# Fitting a minibinder to an arginine repressor

A phenylalanine juts from a beta strand in the middle of this site, among leucine, isoleucine and valine side chains, with a polar helical patch to one side. The target is the arginine repressor of Lapidilactobacillus, and the binder is a 65-residue miniprotein that meets it with two helices.

Target sequence: MKKKERQVILQKIIQEHLVHTQEELQAYLHEYGVRTTQATLSRDLRELKITKMRDEYGKSRYLKLSTETTGDAQARLFSALKTVTKSIDTVEFLVIIHTSPSYGNFLAAALDDLRDTPPTDILGTIAGHDTVVAFCKDIAQAETLSDYLKDHLRLL

Starting binder: SRDAEEERELARRMQRVIERLKALFLENNEDDEEWDEELDELPEELMEILEELQEVEERMARRNR

The predicted pose of the binder on its target:
């Protein structure tokens, strides 16, 4: 099944069902004959701007964020950084960002929106519960990215 | 010390994992099952290493008080 077809099904599932876990999401996909890994699913969710958010009862569920243009992506990233960032550190060719709990994928999605925009030239991101790791091509690019992110936080 | 040796071992392990992850991102071979499996496993391993490093660093900081 092609990536675009898989992503259409994924969006349909999120719109039609209350999905609380990635296991549930994979089960729904399986009903459509779609088998995918957790890594592929995570990348699809980020591209579609679908993230896991807590409701008023403390249960997490998948929700699609509003679609924005590339120009608005910088504003969204900096708003997210100010809201959820605990620290930004550089290790080798990585930029490591610690976030408020449950906001790792949220911040990673905002970073992915700027992947092809200088100076952020990011190879890829991975996210945990409260951590985002951005991979850069070399140490110099990681330092550039870190400075860029920190400059927009300096007034905090 | 034992904490310092643990930190060095974690750093060496992290270096191997991050180099492999970088190579996987550059290959970008989404239809390959082995590629996809590594991108499922290595991020979890990296997150474990980072958590363990934070714990070691916190222990070392408390010991120096």
């Amino acid at each position: 099944m092609k990536k675009k077809e898989r992503q259409v099904i994924l969006q349909k599932i999120i719109q039609e069902h209350l999905v609380h876990t990635q296991e549930e999401l994979q089960a729904y996909l399986h009903e459509y004959g779609v088998r995918t890994t957790q890594a592929t699913l995570s990348r699809d969710l980020r591209e579609l701007k679908i993230t896991k958010m807590r409701d008023e009862y403390g249960k997490s569920r998948y929700l699609k964020l509003s679609t924005e243009t590339t120009g608005d992506a910088q504003a969204r990233l900096f708003s997210a950084l100010k809201t959820v960032t605990k620290s930004i550190d550089t290790v080798e060719f990585l930029v490591i960002i610690h976030t408020s709990p449950s906001y790792g994928n949220f911040l990673a999605a905002a970073l992915d929106d700027l992947r092809d925009t200088p100076p952020t030239d990011i190879l890829g991101t991975i996210a945990g519960h409260d951590t985002v790791v951005a991979f850069c091509k070399d140490i110099a690019q990681a330092e550039t990215l870190s400075d860029y992110l920190k400059d927009h936080l300096r007034l905090l | 010390s034992r904490d310092a040796e643990e930190e060095r071992e974690l750093a060496r392990r992290m270096q191997r994992v991050i180099e492999r992850l970088k190579a996987l991102f550059l290959e970008n071979n989404e239809d390959d099952e082995e590629w996809d499996e590594e991108l499922d496993e290595l991020p979890e391993e990296l997150m474990e290493i980072l958590e363990e490093l934070q714990e070691v660093e916190e222990r070392m900081a408390r010991r120096n008080r």

Every structure here, and every gain, loss or neutral effect, is computed rather than measured. Each mutant is compared with the template, the best design up to that point, and replaces it only by doing better. Residues belong to the binder unless marked as the target's.

## Helix 1 and the target's sheet

Would F25M+W35Y be a gain or a loss for binding to the target?

Prediction: A large loss. In the template, F25 lies against target L123, G124 and the central phenylalanine, F135, while W35 only grazes target R43. The mutant has no reliable bound structure. Losing the ring at 25 is the likelier cause, but the mutations are not tested separately.

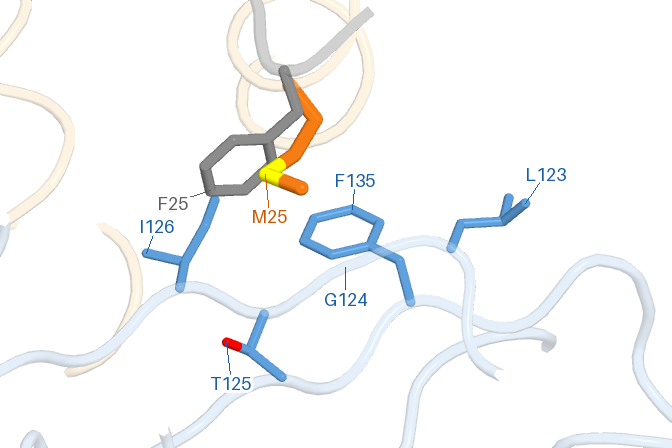
F25M beside target L123, G124, I126 and F135, with the old side chain gray, the new one orange and target residues blue. In every panel, a dashed line is a polar contact in that particular model; the description keeps to bonds found in a majority of the models.

What does L21Q do to affinity for the target?

Prediction: Reduces it. L21 rests on target F135, and with glutamine there the binder cannot be placed with confidence. A polar amide is probably a poor partner for this hydrophobic ring.

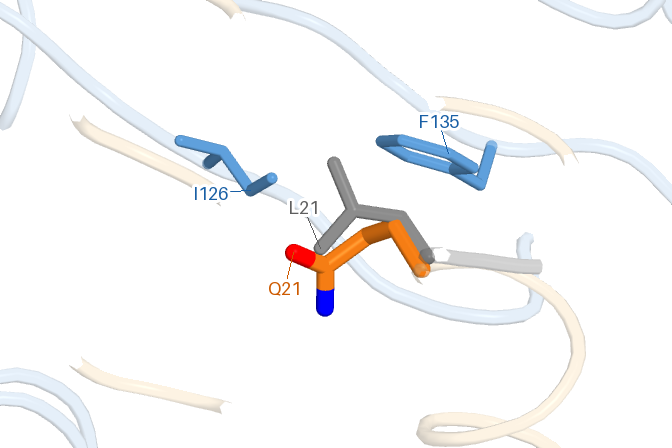
L21Q near target I126 and F135.

Would Q15L hurt how this binder sticks to the target?

Prediction: No, it should actually help. Q15 hardly reaches target E92, whereas leucine settles against it, perhaps using the nonpolar stretch of the glutamate side chain. Although L46 loses contact with target V133, Q15L joins the template.

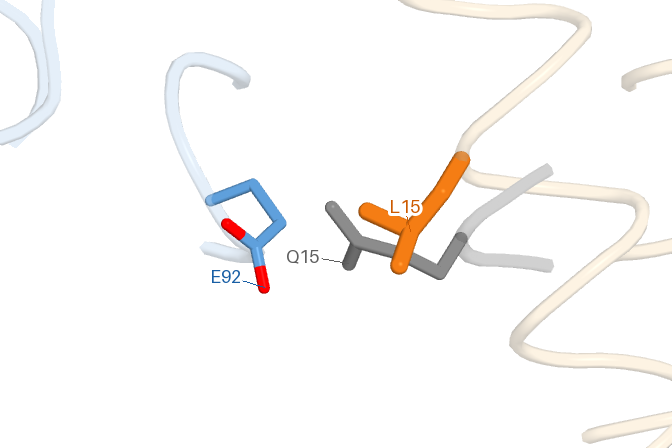
Q15L next to target E92.

Is K22A likely to hurt the interaction with the target?

Prediction: Yes, badly. K22 runs along target F93, L123 and K137 and hydrogen-bonds to the backbone of that lysine. Alanine is too short to do the same, which may be why no dependable complex emerges on this template.

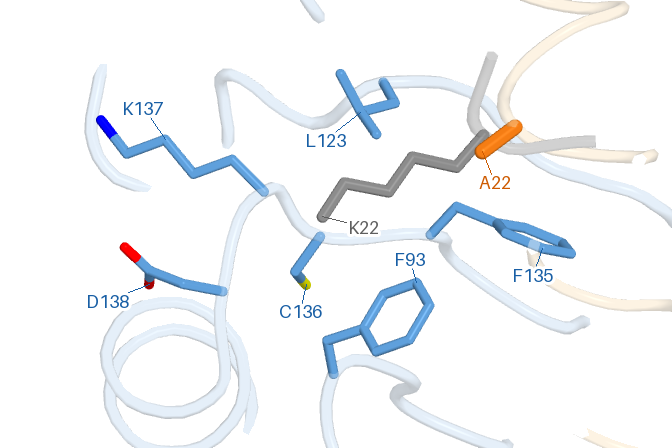
K22A among target F93, L123, F135 and K137.

## Where both helices meet the strands

True or false: compared with the template, L50I changes binding very little.

Prediction: False; binding deteriorates sharply. L50, on helix 2, touches target I96, and the mutant's position on the target is uncertain. Isoleucine is just as hydrophobic, but it branches closer to the backbone, so shape or helix stability may be at fault.

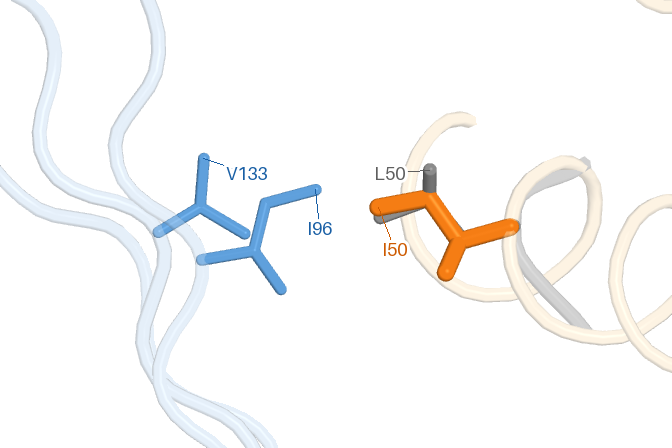
L50I near target I96 and V133, with the mutant laid onto the earlier design's pose.

Does the I18L mutant outperform the template at binding?

Prediction: No, it underperforms by a wide margin. I18 nestles against target E92, F93 and L94, but leucine yields no trustworthy arrangement. The two are isomers, so this spot seems sensitive to where a side chain carries its bulk.

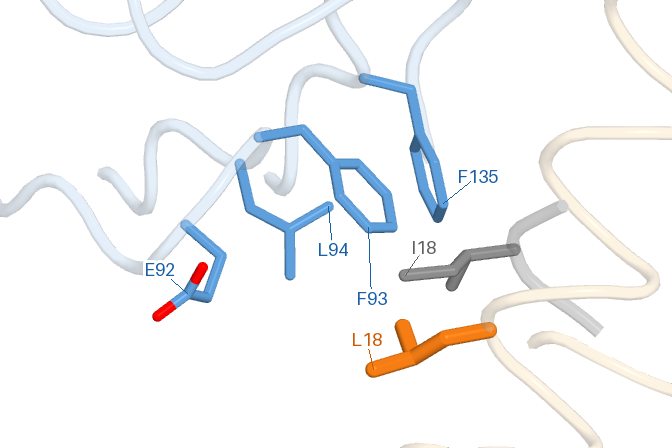
I18L beside target E92, F93, L94 and F135.

Would I18G+M47F be a gain or a loss for binding?

Prediction: A gain. Glycine gives up the packing of I18 and only skims target F93 and F135. On helix 2, M47 contacts target I126 and T131, and the phenylalanine ring extends this to target A127 and G128.

Elsewhere, L46 picks up target I126 and V133, L21 and F25 leave target I126, and L50 leaves target I96. The binder may be reseating itself, and neither mutation can take the credit alone. Both enter the template.

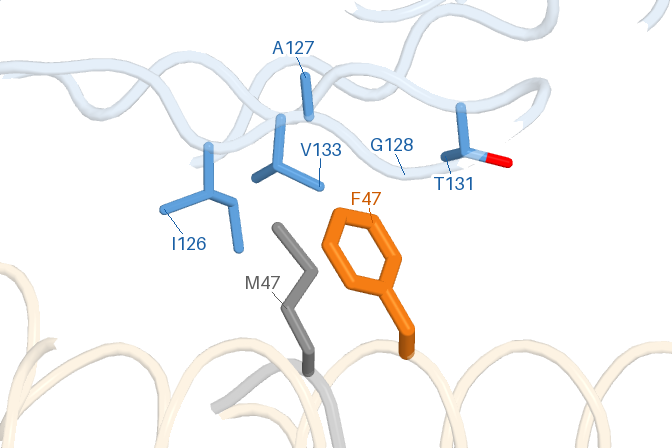
M47F over target I126, A127, G128, T131 and V133.

What does G18H+K22I do to affinity?

Prediction: Reduces it greatly, leaving no credible complex. Histidine puts a ring where G18 sits near target F93 and F135, and isoleucine cannot make the hydrogen bond from K22 to the target K137 backbone. Either change could be responsible.

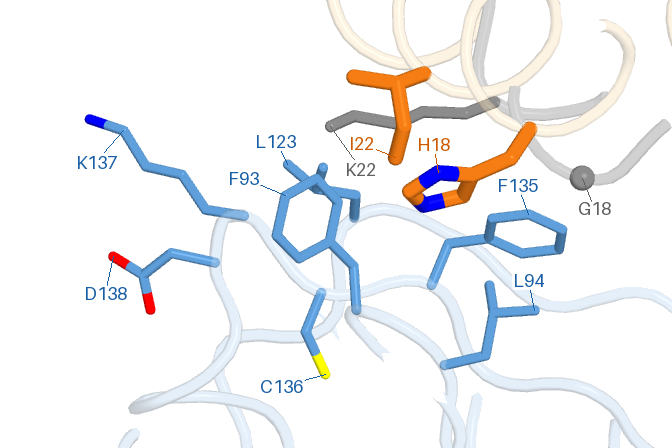
G18H+K22I among target F93, L94, L123, F135 and K137.

## The polar edge and the patch near target F93

Would E30Q+D36T+L39W hurt how the binder sticks?

Prediction: No, likely no real effect. E30 forms salt bridges with target K3 and R6 but also lies near the like-charged target E47. Glutamine drops both attraction and repulsion, and its backbone hydrogen-bonds to target K3.

T36 lacks the hydrogen bonds of D36 to target T37 and T40, and W39 merely brushes target A39 and R43, adding little to what leucine does. This edge seems tolerant, though the effects could be cancelling. The template stays as it is.

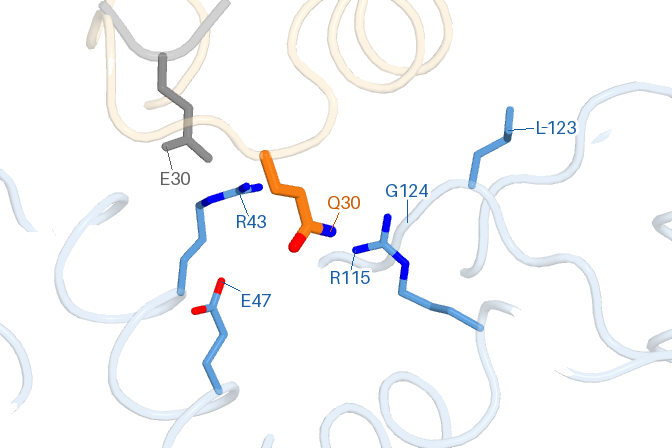
E30Q near target R43, E47, R115 and L123, with the old binder laid onto the new pose.

Is G18W likely to hurt the interaction?

Prediction: Yes, severely. The largest side chain replaces the smallest, and the binder finds no convincing placement. The space beside target F93 and F135 is probably too tight for tryptophan.

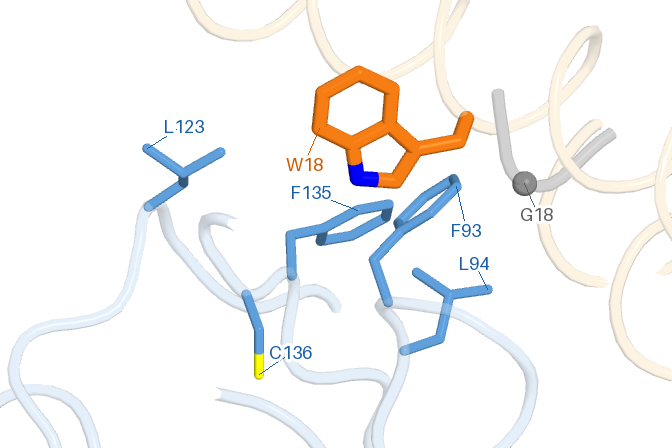
G18W beside target F93, L94, L123 and F135.

True or false: G18L+F47I changes binding very little.

Prediction: False; binding deteriorates steeply, and the bound structure is unreliable. Leucine returns to a position where it has already fared poorly, while isoleucine removes the flat ring covering target I126, A127, G128 and T131. Their separate costs are unknown.

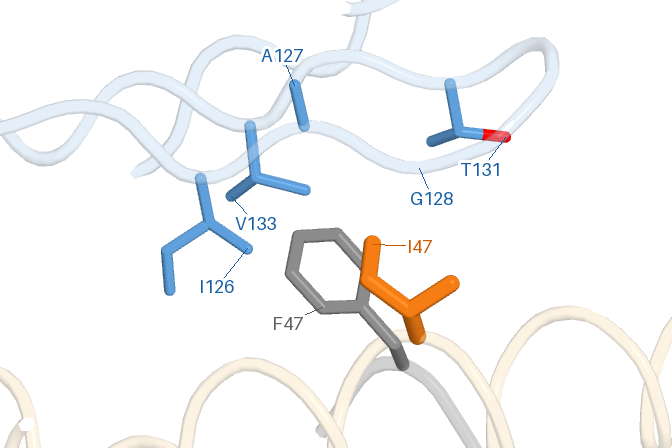
F47I over target I126, A127, G128 and T131.

Does the G18S mutant outperform the template?

Prediction: No, they perform alike. Serine makes real contact with target F93 and L94, so a small side chain appears to fit. F47 gains target V133 and L50 regains target I96, but L46 loses target I126 and V133. The template keeps glycine.

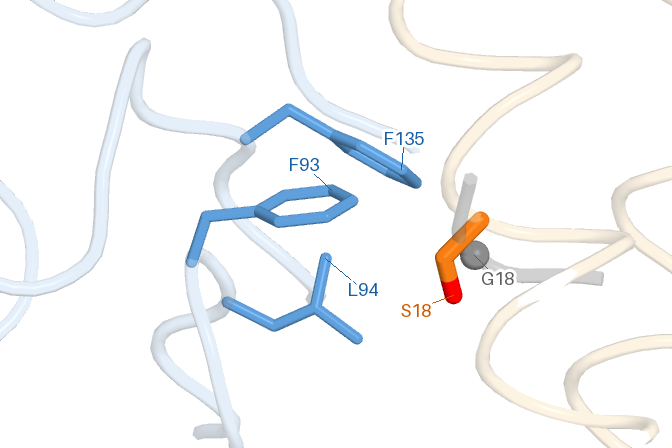
G18S next to target F93, L94 and F135.

## Around target F135 and I126

Would L21N+K22R+F25L be a gain or a loss?

Prediction: A heavy loss, with no well-defined complex. Asparagine brings a polar group to target F135, arginine alters the group that bonds to the target K137 backbone, and leucine removes the ring from target L123, G124 and F135. The result echoes earlier mutants at 21 and 25, but says little about arginine itself.

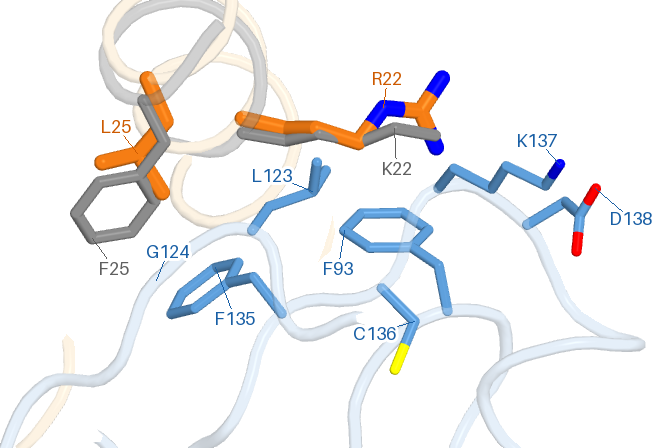
K22R and F25L near target F93, L123, F135 and K137, with the mutant laid onto the earlier design's pose.

What does L21I+K22A+E30D do to affinity?

Prediction: Leaves it about the same. I21 keeps target F135 and adds target I126, and D30 retains the salt bridge to target K3, though not to target R6. A22 loses the backbone hydrogen bond and only lightly meets target F93, L123 and F135.

K22A alone was very costly on an earlier template, so the need for lysine evidently depends on context. Either the accompanying mutations or I18G+M47F might compensate. None of these new mutations is kept.

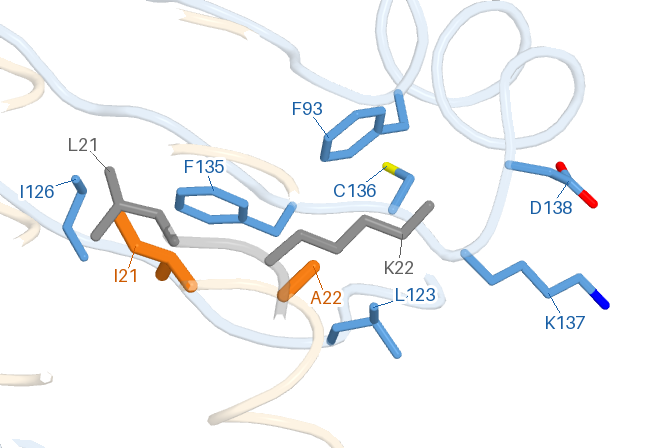
L21I and K22A among target F93, L123, I126, F135 and K137.

Would P43V hurt how the binder sticks?

Prediction: No, probably not to any real degree. Valine leans on target I126 just as proline does, and M14 gains contact with target I96. A compact side chain seems sufficient here, and the template retains P43.

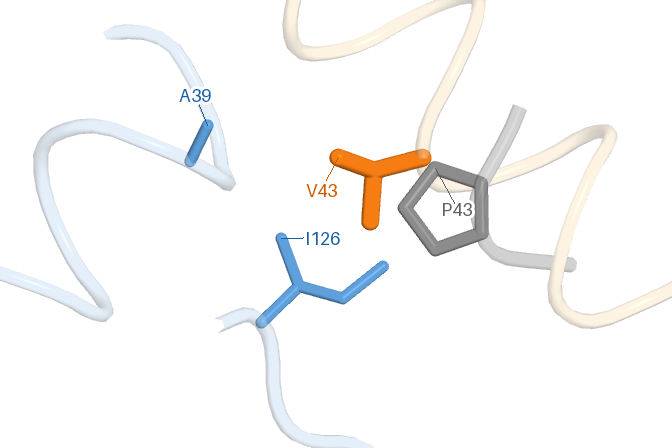
P43V near target A39 and I126.

Is F25H likely to hurt the interaction?

Prediction: Yes, a great deal. Histidine keeps a ring, but a smaller, more polar one, and no reliable complex results. This single mutation suggests that the surface of target L123, G124 and F135 needs hydrophobic cover as well as a flat shape.

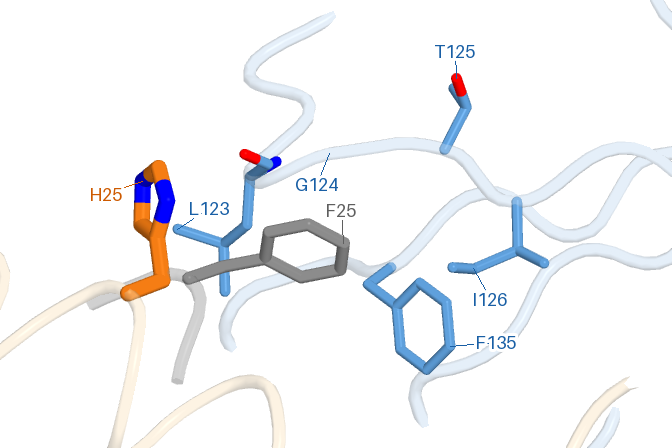
F25H beside target L123, G124, I126 and F135.

## Helix 2 and its neighbours

True or false: D36N changes binding very little.

Prediction: False; binding improves. Asparagine gives up the hydrogen bonds to target T37 and T40 and only just reaches target R43, which W35 no longer contacts. Meanwhile D40 gains a hydrogen bond to target T40 and a salt bridge to target R43. The benefit may be indirect, with one less negative charge letting D40 take over. D36N is carried forward.

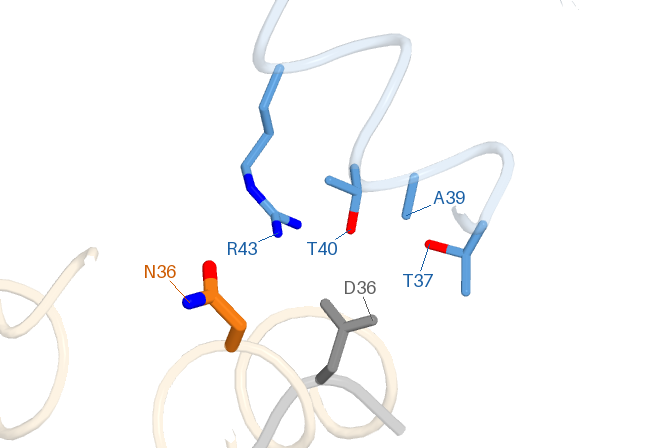
D36N near target T37, A39, T40 and R43.

Does the F47H mutant outperform the template?

Prediction: No, it underperforms markedly. Phenylalanine spans target I126, A127, G128 and T131, whereas histidine holds on to target G128 alone. As at position 25, a polar ring seems a poor substitute on a largely nonpolar surface.

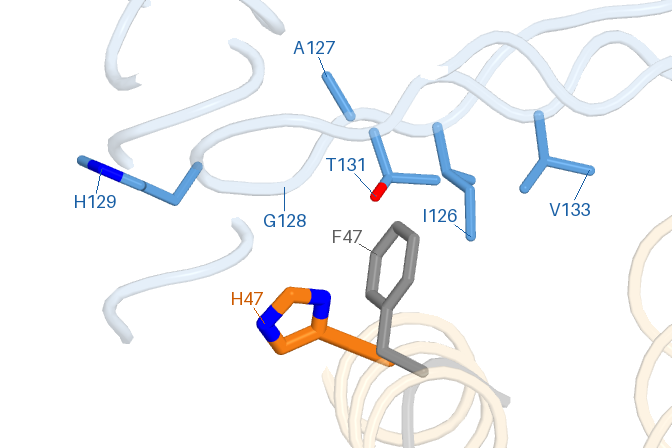
F47H over target I126, A127, G128, H129 and T131.

Would M14L+P43T+L46M be a gain or a loss?

Prediction: A gain. L14 keeps the contacts of methionine with target V91 and L94, and T43 stays on target I126. The longer, flexible M46 holds target I126 and V133 and also reaches target F135. Elsewhere, L15 gains target V91 and N36 hydrogen-bonds to target R43. The added reach at 46 is a plausible contributor, but it is not isolated. All three mutations join the template.

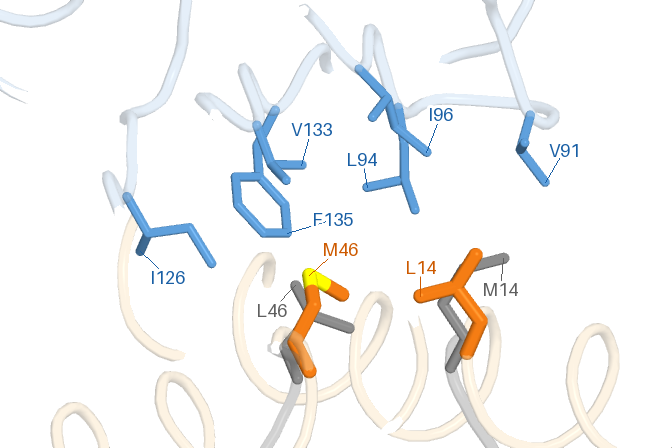
M14L and L46M among target V91, L94, I96, I126, V133 and F135.

## What this target wants

The best design overall carries M14L+Q15L+I18G+D36N+P43T+L46M+M47F. It is predicted to bind far better than the starting design, and its interface is modelled with confidence.

Final binder: SRDAEEERELARRLLRVGERLKALFLENNEDDEEWNEELDELTEEMFEILEELQEVEERMARRNR

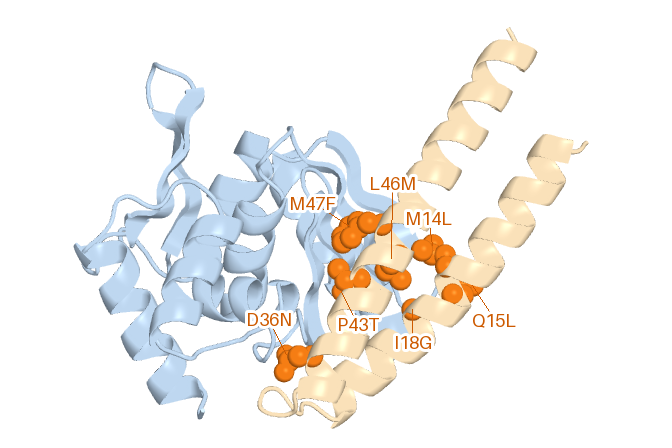
The final complex, with the target pale blue, the binder pale orange and side chains that differ from the start as orange spheres.

The predictions favor hydrophobic cover of the target's sheet, centred on its F135 and I126. That means phenylalanine at binder positions 25 and 47, leucine or possibly isoleucine at 21, and methionine or leucine at 46. Leucines at 14 and 15 extend the cover toward target V91, E92 and L94, and a compact residue suits 43.

Alongside F47, the predictions favor glycine or serine at 18. Lysine is the safer choice at 22, where it bonds to the target K137 backbone, although one combination manages without it. The polar edge looks more forgiving, with asparagine preferred over aspartate at 36, near target R43.

They argue against histidine at 25 or 47, polar amides at 21, and leucine or bulky rings at 18. Even a conservative swap deserves caution, since isoleucine in place of L50 is predicted to cost a great deal of binding.